Design review of a minibinder against an Azospirillum SRPBCC family protein

Target, the SRPBCC family protein or one domain of it: MRKLFAATAALLLTAAPALAAPAKATKSTQVTESVRLSVPVDQVWPSVGPFCGLSDWHPAVEKCELRQDAKGQLRLITVKGGGVIEERLLSASDTQHRITYSILSSLLPVKDYTATLSATPSGKGTKLVWTARFTPNGASEAEAKKVISGIFTSGFDGLKQRLGAQ

Starting binder: QKKEEEKKNELAKKLREKSEAKGLPPSTFFMLLINLLSNDDDDDDDELKKIERNVNEAYEKYKEYKKKQQQ

The target site combines loop residues (Pro59, Ala60, Lys80, Gly81, Ser106 to Pro109, Asn137 to Ser140), strand residues (Glu62, Val79, Gly82, Gly83, Ile85) and a helical face (Glu143, Lys146, Val147, Gly150, Ile151, Ser154). The starting binder meets it with Asn9 and Ala12 on helix 1, and Pro26, Ser27, Phe29, Phe30, Met31, Ile34 and Leu37 on helix 2.

All structures and binding effects here are computed, not measured. Each round makes substitutions in the template, meaning the best binder so far.

1. Phe29→Trp with Leu33→Glu: a large predicted regression from the template. In the template, these helix 2 positions rest against target Gly81 and graze target Ala60, Val79 and Lys80, respectively. The variant cannot be placed reliably, so its contacts cannot show whether bulk or charge is responsible.

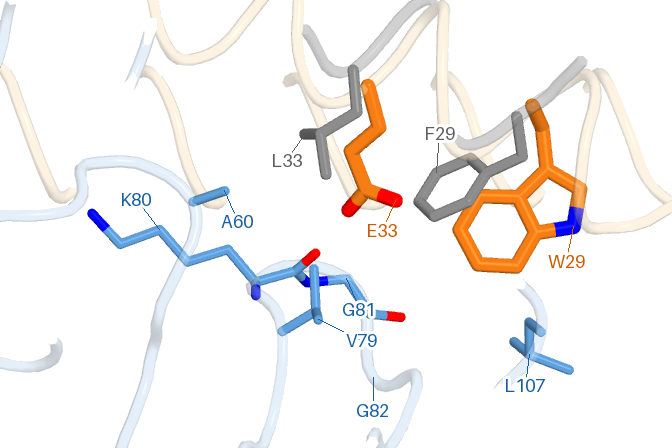
Leu33→Glu and Phe29→Trp near target Ala60, Lys80 and Gly81, with old side chains gray, new ones orange and target residues blue. Dashes in these pictures mark polar contacts in a single prediction; the discussion ignores those that don't recur across predictions.

2. The model estimates that Arg16→Gln, Pro26→Ser and Leu33→Lys together sharply diminish binding. Binder Pro26 normally lies against target Leu107, while Arg16 on helix 1 brushes target Gly81 and Gly82. No dependable complex emerges, and the three effects cannot be separated.

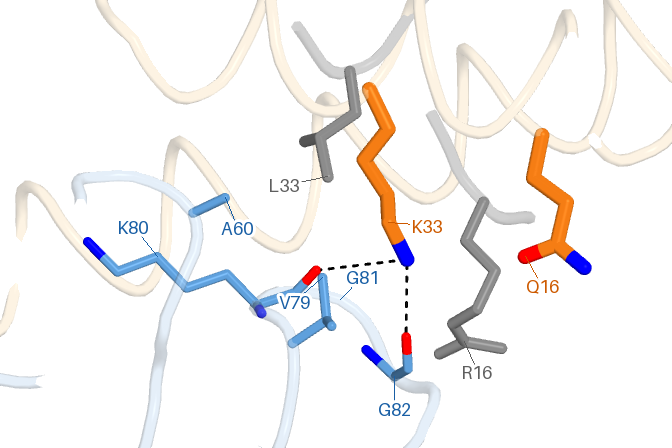
Leu33→Lys and Arg16→Gln beside target Ala60 and Val79 to Gly82.

3. The Met31→Asn, Ile34→Leu and Lys61→Val variant is predicted to be the stronger binder, and becomes the template. Along the target helix, binder position 31 keeps Lys146 but releases Val147, and position 34 keeps Gly150 and Ile151 but releases Ser154. Position 61, on helix 3, has no lasting contact either way. These losses do not explain the gain.

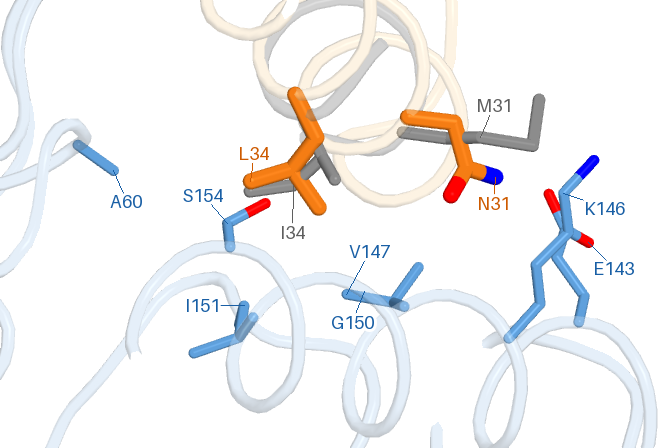
Ile34→Leu and Met31→Asn against target Lys146, Val147, Gly150, Ile151 and Ser154.

4. Asn9→Gln with Leu37→His, both within the binding region, is predicted to strongly disfavor binding. Binder Asn9 touches target Glu62 and Lys80, and binder Leu37 covers target Pro59, Ala60 and Lys80. The variant finds no convincing placement; disturbing two neighbors of that lysine at once may be the cause.

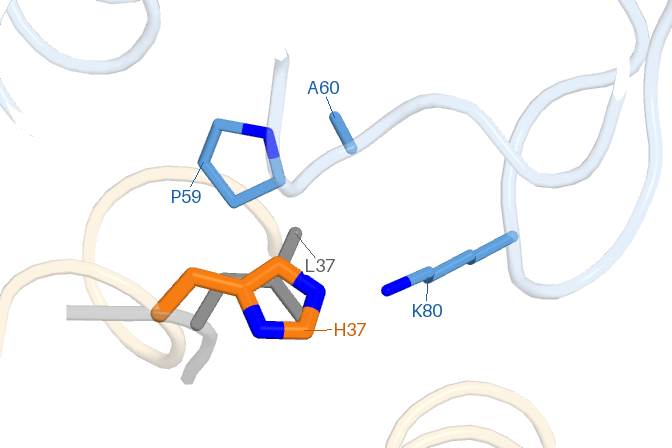
Leu37→His beside target Pro59, Ala60 and Lys80.

5. For Ser27→Gln with Phe29→Tyr, the computed verdict is an equivalent binder, so the template stays. Position 27 trades a hydrogen bond to target Glu143 for one to the backbone of target Gly138. Binder Tyr29 adds another to the backbone of target Lys80. Such bonds may do little more than replace those made with water.

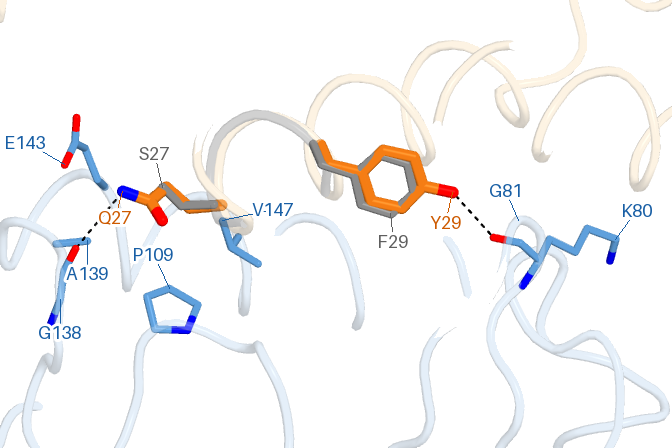
Ser27→Gln and Phe29→Tyr with target Lys80, Pro109, Gly138 and Glu143.

6. Pro26→Trp with Leu37→Asp: essentially no predicted change, and neither is kept. Where proline meets only target Leu107, tryptophan also reaches target Val79, Gly83 and Leu108 and hydrogen-bonds to the target's Gly82 backbone. Aspartate gives up the leucine's contacts, so a gain and a loss may cancel.

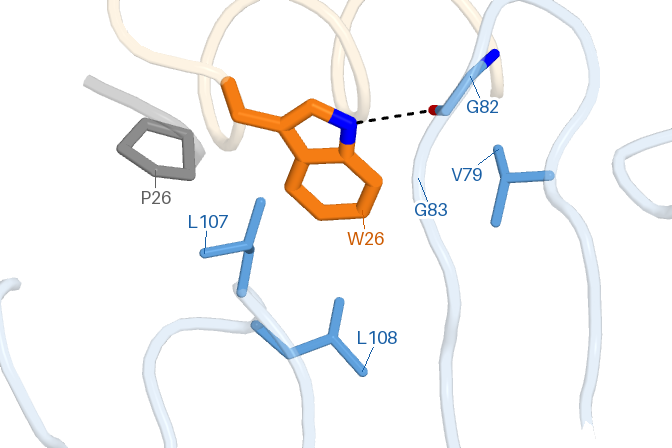
Pro26→Trp among target Val79, Gly82, Gly83, Leu107 and Leu108.

7. The model estimates that Arg16→Asn with Thr28→Tyr greatly weakens binding. In the template, Arg16 hydrogen-bonds to the backbone of target Gly82, and Thr28 only skims target Glu143. The variant has no trustworthy pose. Asparagine is probably too short to keep that bond, though the tyrosine could also contribute.

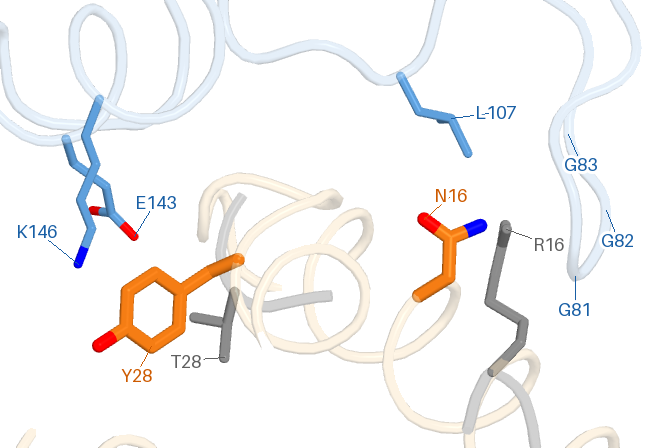
Thr28→Tyr and Arg16→Asn laid onto the template's pose, near target Gly82 and Glu143.

8. Built from the template, the Ser27→Pro and Asn31→Arg variant is predicted to be far weaker. Proline keeps target Pro109 but lacks serine's hydroxyl and loses the hydrogen bond to target Glu143. Arginine loses contact with target Lys146, possibly through charge repulsion, and the binder shifts on the site.

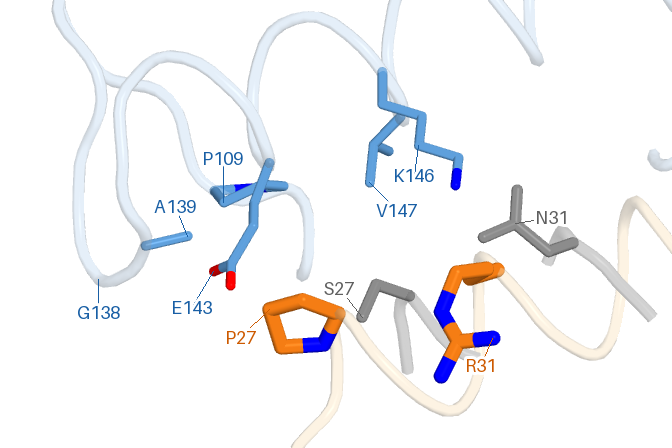
Ser27→Pro and Asn31→Arg near target Pro109, Glu143 and Lys146.

9. Asn9→Asp, Phe30→Met and Arg53→Glu together have a roughly neutral predicted influence, leaving the template unchanged. Binder Asp9 replaces packing against target Glu62 and Lys80 with a salt bridge to that lysine. Binder Met30 adds target Ile151, while position 53 on helix 3 stays out of steady contact. The new interactions bring no net benefit.

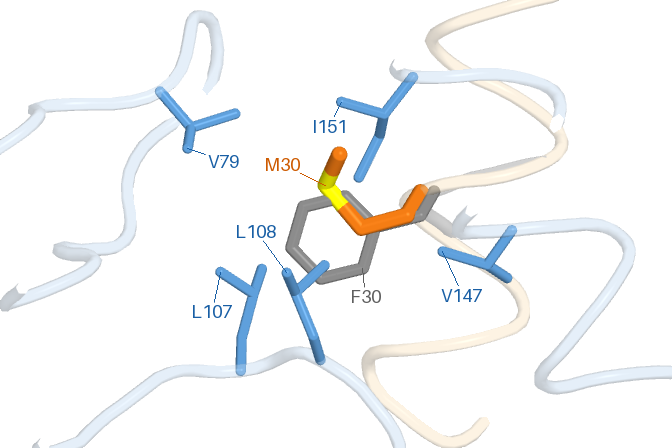
Phe30→Met among target Val79, Leu107, Leu108, Val147 and Ile151.

10. For Phe30→Met alone, the computed verdict is an improved binder, which becomes the template. Methionine retains target Val79, Leu107 and Leu108 and adds target Ile151, while binder Leu33 settles against target Lys80. A flexible chain plausibly fits this hydrophobic patch better than a rigid ring. The other two substitutions of round 9, taken together, apparently offset this gain.

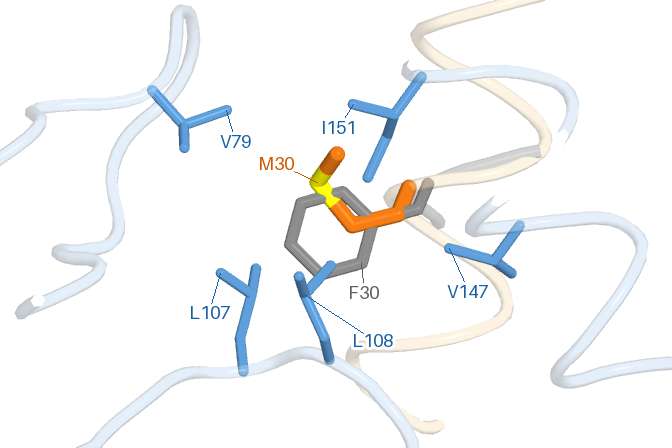
Phe30→Met with target Val79, Leu107, Leu108, Val147 and Ile151.

11. Met30→Val, Leu37→Trp and Asn39→Ala: a predicted regression. Valine gains target Val147 but loses target Val79 and Ile151, suggesting it is too short to span the patch. Tryptophan adds target Pro59, and binder loop position 39 loses a faint touch on target Gln161. No substitution is isolated as the cause.

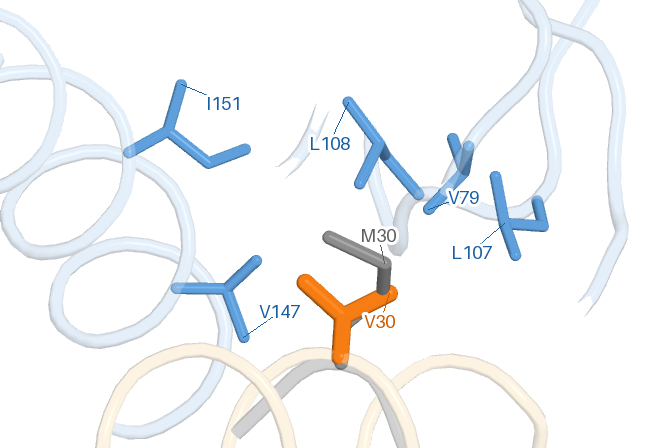
Met30→Val facing target Val79, Leu107, Leu108, Val147 and Ile151.

12. The model estimates that Ser27→Lys with Thr28→Phe boosts binding, and both enter the template. Serine touches only target Pro109, whereas lysine also lies along target Leu108 and Gly138 and hydrogen-bonds to that leucine's backbone. Phenylalanine covers target Ala139 and Glu143, where threonine hardly reaches. Binder Arg16 gains a backbone hydrogen bond to target Gly81. Longer reach may help, but the credit belongs to the pair.

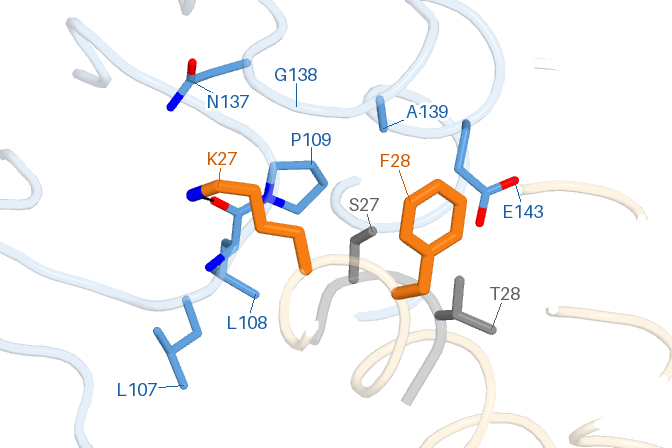
Ser27→Lys and Thr28→Phe with target Leu108, Pro109, Gly138, Ala139 and Glu143.

13. The Lys27→Tyr, Leu33→Val and Tyr65→Glu variant is predicted to be the weaker binder. Position 27 loses its hydrogen bond to target Leu108, and the shorter valine retreats from target Ala60 and Lys80. On helix 3, position 65 exchanges packing on target Gly138 to Ser140 for a negative charge near target Glu143. Any of these could account for the decline.

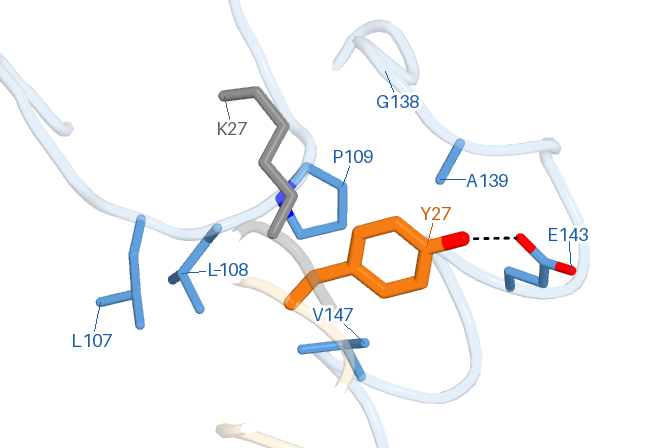
Lys27→Tyr near target Leu108, Pro109, Ala139 and Val147.

14. Arg16→Asn alone, within the binding region, is predicted to strongly disfavor binding. Arginine donates hydrogen bonds to the backbones of target Gly81 and Gly82, and without it no reliable complex is found. Its length and multiple donors probably anchor helix 1. Losing it may also explain rounds 2 and 7.

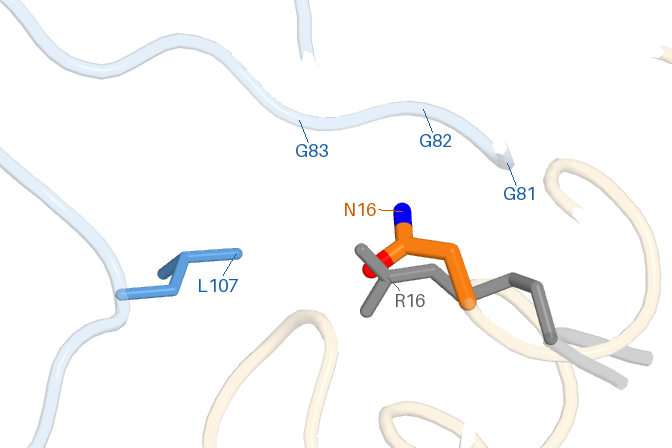
Arg16→Asn laid onto the template's pose, beside target Gly81 to Gly83 and Leu107.

15. For Lys13→Ile, Met30→His and Leu34→Tyr, the computed verdict is a severely impaired binder. Binder Lys13 merely grazes target Gly81, but binder Met30 and Leu34 pack around target Ile151. Polar rings may suit that surface poorly, although the variant's placement is too uncertain to confirm this.

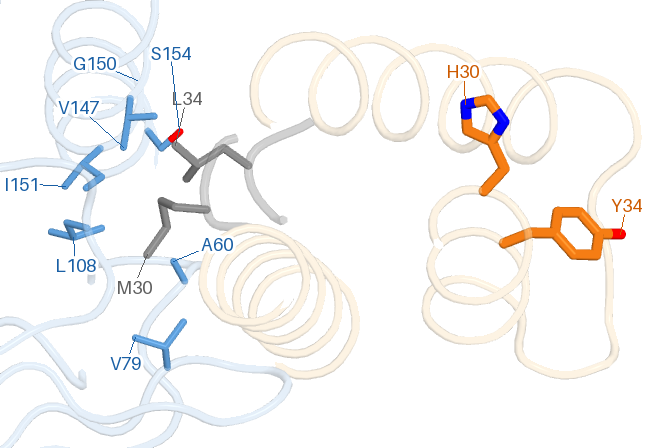
Met30→His and Leu34→Tyr laid onto the template's pose, near target Val79, Leu108, Gly150 and Ile151.

16. Arg16→Asn, Met30→Lys and Tyr65→Leu: a large predicted regression, with no credible pose. The variant removes the arginine anchor, puts a charge where methionine meets the hydrophobic patch, and drops the ring lying on target Gly138 to Ser140. Arg16→Asn suffices for such a fall, so the other two cannot be judged.

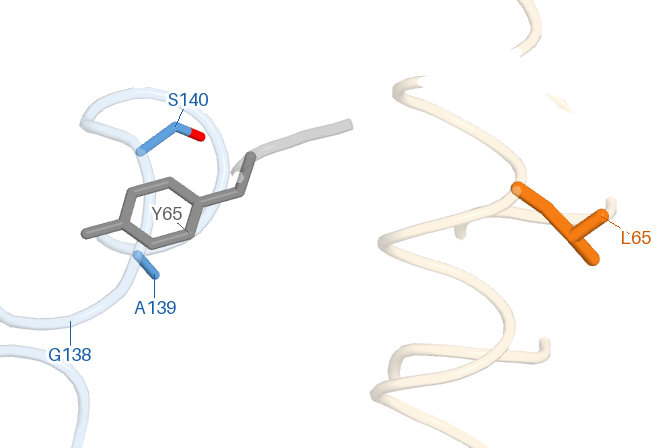
Tyr65→Leu laid onto the template's pose, beside target Gly138, Ala139 and Ser140.

The best design comes from round 12 and is predicted to bind far better than the start, with a confidently modelled interface. It carries Ser27→Lys, Thr28→Phe, Phe30→Met, Met31→Asn, Ile34→Leu and Lys61→Val.

Final binder: QKKEEEKKNELAKKLREKSEAKGLPPKFFMNLLLNLLSNDDDDDDDELKKIERNVNEAYEVYKEYKKKQQQ

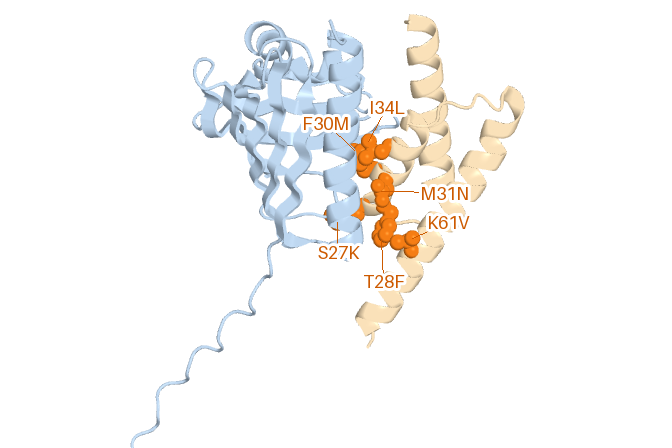
The final complex, with the target pale blue, the binder pale orange and side chains that differ from the start as orange spheres.

The predictions favor a long hydrogen-bond donor, arginine, at binder position 16 for the backbone of target Gly81 and Gly82. They also favor a flexible hydrophobic side chain, methionine, at 30 for target Val79, Leu108, Val147 and Ile151. Single substitutions support both choices.

Combined substitutions support binder Lys27 and Phe28 against the target loops around Pro109 and Ala139, and binder Asn31 and Leu34 along the target helix. The modelled interface also uses leucines at 33 and 37 on target Ala60 and Lys80, and tyrosine at 65 on target Gly138 to Ser140. Binder Glu5, Asn9 and Ala12 surround target Lys80, the glutamate forming a salt bridge.

The predictions argue most clearly against shortening Arg16. Less certainly, they disfavor short or polar residues at 30, charged or smaller ones at 33, proline at 27 paired with arginine at 31, and an acid at 65 near target Glu143.